Editing a minibinder against a flagellar hook-basal body protein

The target, a flagellar hook-basal body complex protein from Betaproteobacteria, has this sequence: MPNALATAAVSMQNDMRYMQTVAQNMANIATPGYKRAIPVAQAFDAALMAAAPGPQQATPGAVPELPQPPVSSVPDLSAGAVKQTGRLWDLAITGDGYFELATPEGPAYTRAGDFRLDGQGRLVSQHGYPVQGLDGPLQLNGSAAVAIGHDGRITQDGAAVGQIKLVRFADTRALHKNGAGLLQGAEGTPDPRPELQSGYLENSNVSPLREMVAMMETTRRFEAAQKLYQGYDEALGSAIQKLGQF

The starting design is a helical minibinder of 74 residues: DDDDDDDDEDFREIARRVKKRLGDEAAKAYKQMRRIVKKFKRMMKRGQTDIDDDFRADLKELIRLLRKALRSLR

The site is mostly helical and draws on two stretches of the target, Met12 to Ala30 and Pro208 to Asp233. It is rich in methionine and other nonpolar residues, mixed with glutamines and some charged side chains. All structures and changes in binding described here are computed by a model that scores predicted interfaces, and none is measured.

Each design is made from the template, meaning the best design so far, and is compared with it. The first template is the starting design, which the model cannot place on the target with confidence.

Design 1. L59A makes the binder more likely to bind, by the model. With leucine at this position in the binder's third helix there is no reliable pose, so there are no earlier contacts to compare. With alanine, the binder settles, and Ala59 rests against the target's Ala23, Met26 and Ala27. The helices probably approach so closely here that a methyl group fits where leucine does not. This design becomes the template.

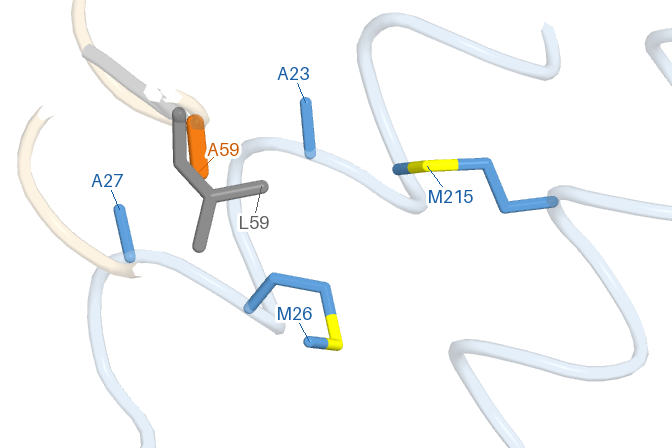
L59A beside the target's Ala23, Met26 and Ala27, with the old side chain in gray, the new one in orange and target residues in blue. Only one of the repeated predictions is pictured each time, with dashes for its possible hydrogen bonds; some don't hold up in repeat predictions, and the text doesn't count them.

Design 2. V18F scores far below the template. Val18, in the binder's first helix, lies against the target's Phe222, but with phenylalanine in its place the complex can no longer be predicted reliably. Two aromatic rings can pair well when they have room, and this spot seems to offer too little. Valine stays.

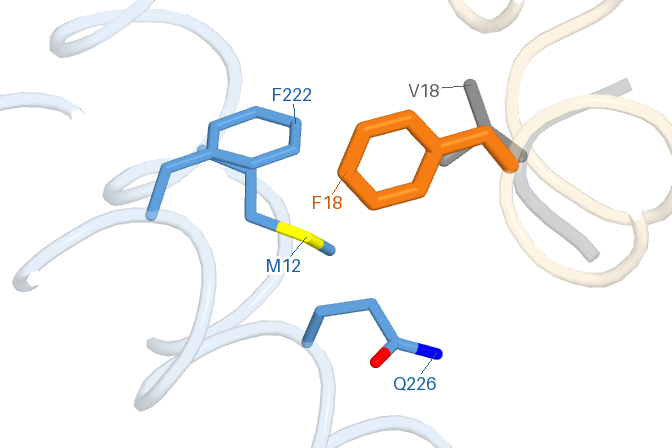
V18F with the target's Met12, Phe222 and Gln226.

Design 3. With R17L, the binder is much more likely to bind, by the model. Arg17, in the first helix, touches the target's Gln226 and Gln230 and forms a hydrogen bond with the latter. Leu17 keeps only the packing against Gln230, but its binder neighbors move in: Glu13 now hydrogen bonds to Gln230, while Ile14 and Val18 reach Gln226. A shorter, uncharged side chain that favors helices may let this whole segment sit better, which would outweigh the bond given up. L17 joins Ala59 in the template.

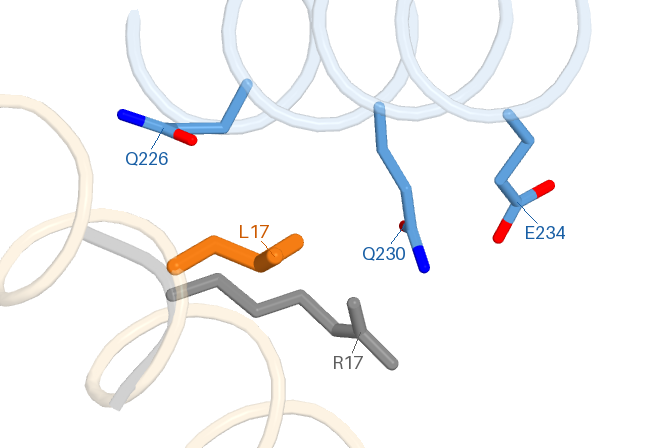
R17L with the target's Gln226, Gln230 and Glu234.

Design 4. I14V scores below the template. The binder's Ile14 lies along the target's Glu223, Gln226 and Lys227, whose polar tips sit on stems of carbon that a nonpolar group can pack against. Valine, one carbon smaller, no longer reaches Lys227. Elsewhere, binder Glu13 loses its hydrogen bond to Gln230, and binder Met33 gains contact with Phe222. The extra reach of isoleucine appears useful, and it is retained.

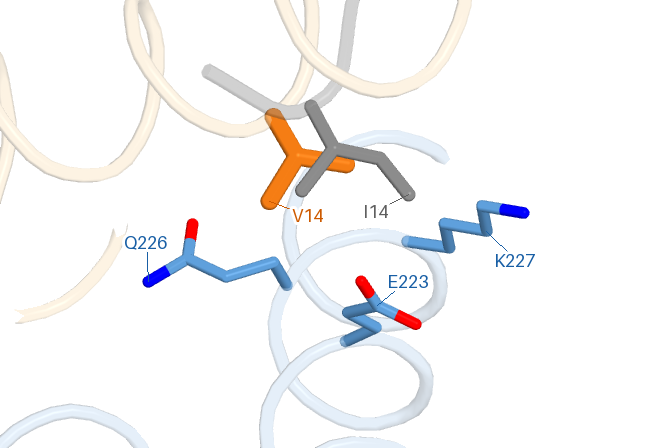
I14V with the target's Glu223, Gln226 and Lys227.

Design 5. R21F leaves the binder far less likely to bind, by the model. Arg21, in the first helix, leans on the target's Tyr229 and forms a salt bridge with Asp233. Phenylalanine keeps Tyr229 and adds the target's Ala9 and Met12, but cannot make the bridge. Farther off, binder Leu17 and Val37 gain contacts, while binder Ile36 and Arg56 part from Met212 and Ile29. The added packing seems a poor exchange for a side chain that can make polar bonds. The edit is dropped.

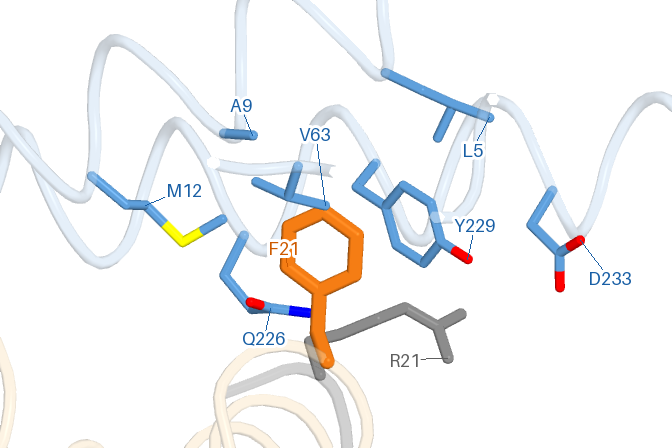
R21F among the target's Ala9, Met12, Gln226, Tyr229 and Asp233.

Design 6. I51M ranks as less likely to bind, by the model. Ile51 sits in the loop between the binder's second and third helices and touches the target's Ile29 and Pro208. Methionine holds only Pro208, and binder Arg56 also lets go of Ile29, although Met33 picks up Phe222. A flexible, unbranched chain may cover Ile29 less well than isoleucine does. The template is unchanged.

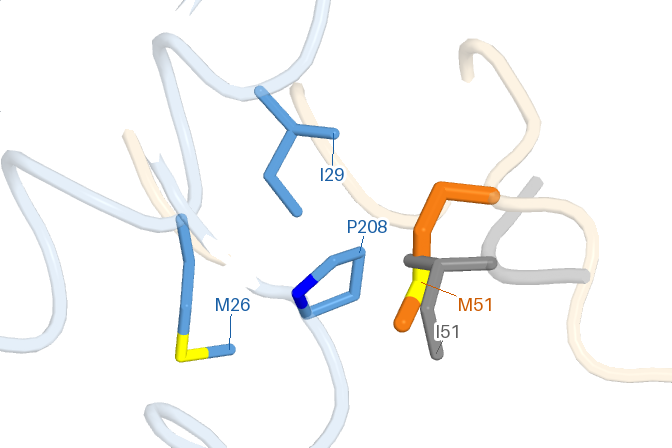
I51M with the target's Met26, Ile29 and Pro208.

Design 7. Y30I falls far below the template. Tyr30, in the binder's second helix, packs against the target's Phe222 and Glu223 and also hydrogen bonds to that glutamate. With isoleucine, the model finds no dependable placement for the binder. Tyrosine suits adjacent aromatic and acidic residues because it has both a ring and a hydroxyl. This edit removes both, so it cannot tell us which matters more. Tyrosine stays.

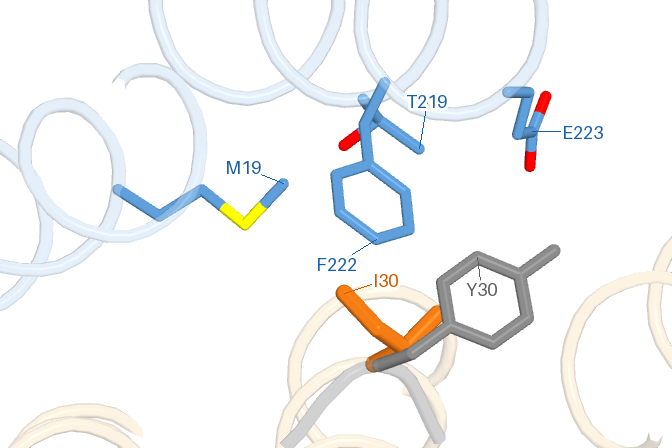
Y30I with the target's Met19, Thr219, Phe222 and Glu223.

Design 8. L66F is much less likely to bind, by the model. Leu66, in the third helix, nestles among the target's Met16, Met19 and Gln20, and with phenylalanine the pose becomes uncertain. Methionines often accommodate aromatic rings, but a wide, rigid ring may hold these helices apart. The template keeps leucine.

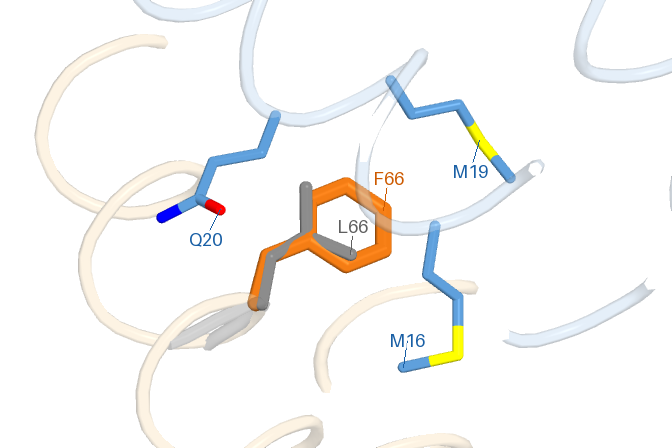
L66F with the target's Met16, Met19 and Gln20.

Design 9. L22I scores well under the template, a large drop. Both leucine and isoleucine at this first-helix position touch the target's Met12 and Phe222, and the only contact lost is the hydrogen bond from binder Glu13 to Gln230. The contacts do not explain so large a change. Isoleucine branches closer to the backbone, which could disturb the helix or its fit. The edit is discarded.

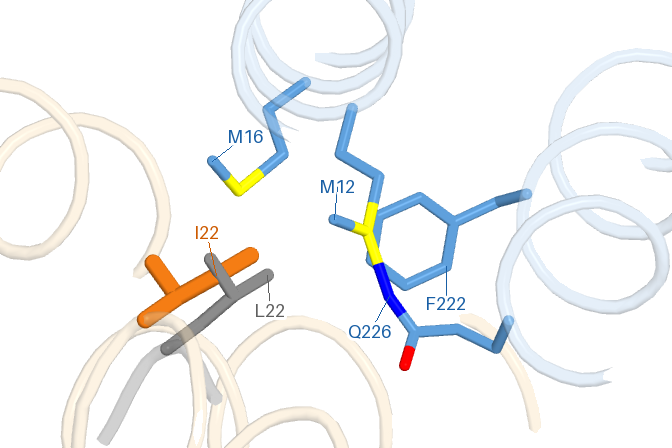
L22I with the target's Met12, Met16, Phe222 and Gln226.

Design 10. L17M scores about level with the template. The binder's Leu17 touches the target's Gln230, whereas methionine touches Gln226 instead. Binder Val18 loses Gln226 and Arg21 loses its salt bridge to Asp233, at no clear net cost. Position 17 therefore seems to accept either of these nonpolar, helix-friendly residues. With nothing gained, leucine remains.

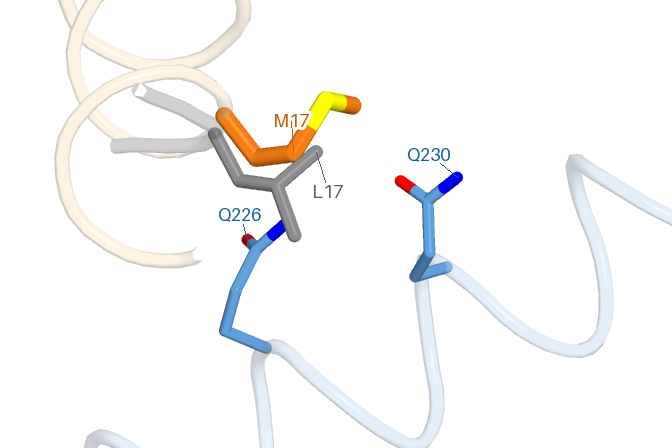
L17M with the target's Gln226 and Gln230.

Design 11. I51F makes binding less likely, by the model. Like methionine before it, phenylalanine in the binder's loop keeps the target's Pro208 and gives up Ile29. In the first helix, Leu17 gains Gln226, and Arg21 takes over from Glu13 in hydrogen bonding to Gln230. In these surroundings the ring finds no new partner, which may be why it does not make up for Ile29. The template keeps isoleucine.

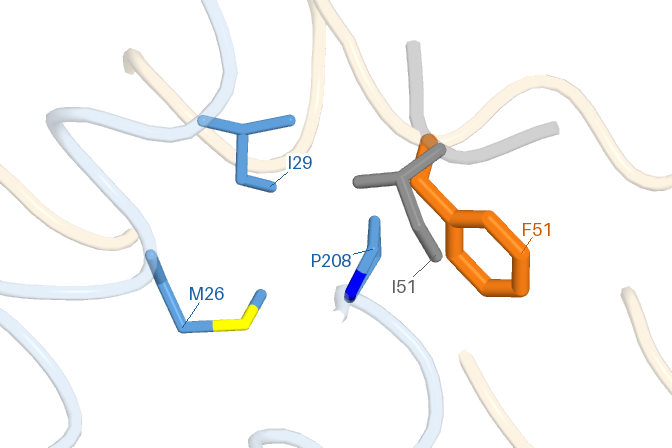
I51F with the target's Met26, Ile29 and Pro208.

Design 12. R56L scores far below the template. Arg56, in the third helix, stretches across the target's Ala27, Ile29 and Ala30, while leucine reaches only Ala27. Binder Lys41, Ala59 and Lys60 also lose contact with Met216, Ala23 and Ala27, respectively, though Met33 gains Phe222. Arginine makes no salt bridge with the target here, so its value may lie in its length. The same substitution that helps at position 17 is rejected at 56.

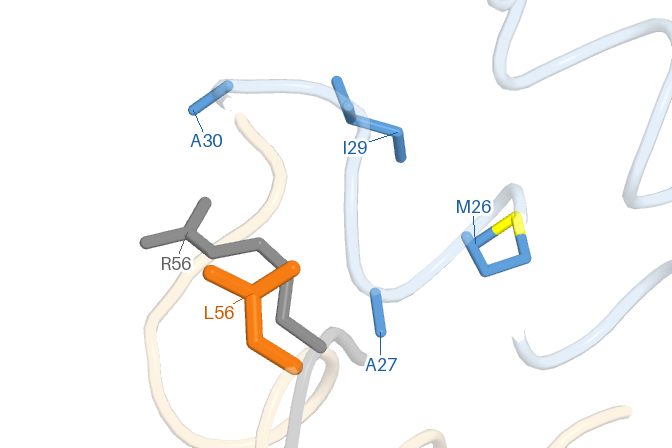
R56L with the target's Met26, Ala27, Ile29 and Ala30.

Design 13. With L62K, the binder becomes far less likely to bind, by the model. Leu62, in the third helix, sits against the target's Met19 and Ala23, and lysine leaves the binder without a trustworthy pose. The likely cause is a charge placed on a nonpolar patch, where it would shed water and find no acidic partner. Leucine stays.

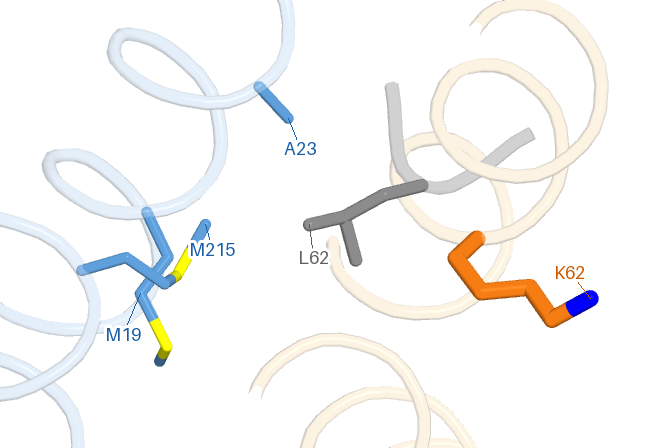
L62K with the target's Met19, Ala23 and Met215.

Design 14. R21H scores above the template. The binder's Arg21 packs against the target's Tyr229 and bridges to Asp233. Histidine gives up the bridge but keeps Tyr229, rests on Gln230, and hydrogen bonds to both Gln226 and Gln230. Binder Glu13 loses its own bond to Gln230, and Met33 gains Phe222. Set beside R21F, this suggests that the position needs polar bonding rather than that particular salt bridge, and that histidine supplies it from a compact ring. The edit enters the template.

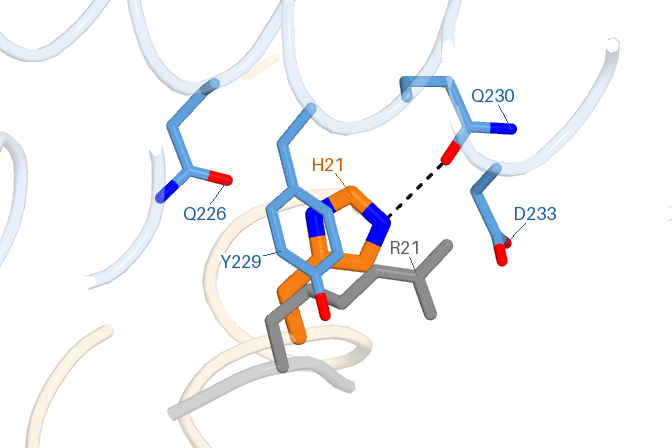
R21H with the target's Gln226, Tyr229, Gln230 and Asp233.

Design 15. F40A+I51F+I63A is more likely to bind than the template, by the model. In the second helix, Phe40 covers the target's Leu209, Met212 and Met216, whereas Ala40 touches only Met212. In the loop, Phe51 keeps isoleucine's partners, Ile29 and Pro208, and adds Met26 and Met212. In the third helix, Ala63 touches Ala23 and Gln24 just as Ile63 does. Binder Leu17, Val37 and Met43 gain contacts, while Ile36 loses Met212 and Ala59 loses Ala23. Since I51F alone lowers the score in design 11, shrinking position 40 may be what opens space for the ring near Met212. However, the edits arrive together, on a template that now has His21, so none can be given the credit. All three are kept.

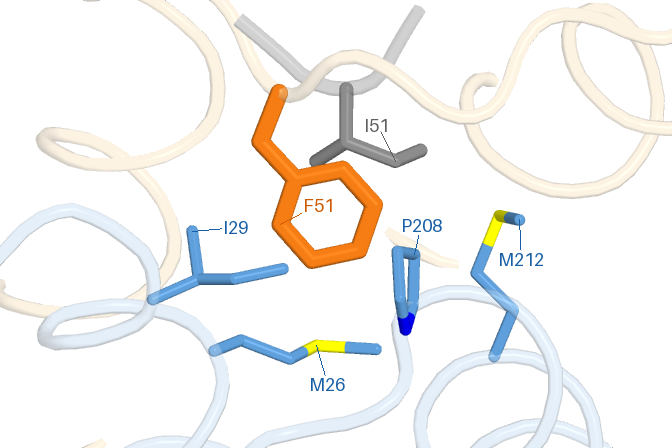
I51F, one of this design's three edits, with the target's Met26, Ile29, Pro208 and Met212.

Design 15 is the best overall. It carries R17L+R21H+F40A+I51F+L59A+I63A, scores far above the starting design and has a confidently predicted interface. Its sequence is: DDDDDDDDEDFREIARLVKKHLGDEAAKAYKQMRRIVKKAKRMMKRGQTDFDDDFRADAKELARLLRKALRSLR

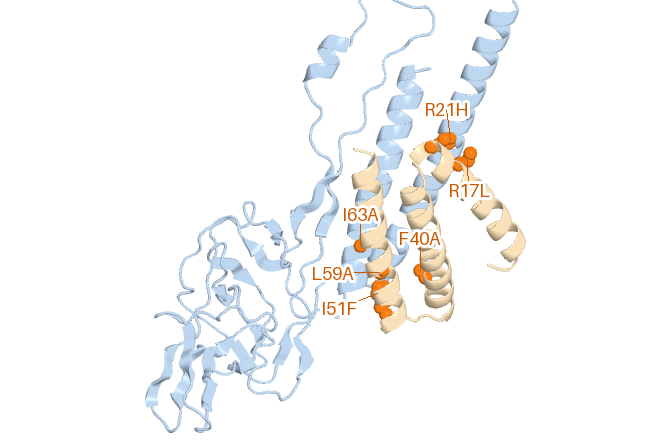
The final complex, with the target in pale blue, the binder in pale orange and side chains that differ from the start as orange spheres.

The predictions favor a binder that covers this target's methionine-rich surface with closely fitted nonpolar side chains. Binder Val18, Leu22 and Tyr30 gather around the target's Phe222, with the tyrosine also bonding to Glu223. Binder Leu62 and Leu66 cover the patch around Met16, Met19 and Ala23, and position 59 is best kept small. Near the target's Ile29, the model prefers a long arginine at 56 and a loop residue at 51 that maintains contact: isoleucine, or phenylalanine in the company of Ala40 and Ala63.

Along the target's polar stretch from Glu223 to Asp233, the predictions favor isoleucine at 14, leucine or methionine at 17, and a hydrogen-bonding histidine at 21. Binder Asp10, Lys20 and Arg34 add salt bridges to Lys227, Asp233 and Glu223, though no edit tests them. The model argues against phenylalanine at 18, 21 or 66, isoleucine at 22 or 30, lysine at 62, and shorter side chains at 14 or 56.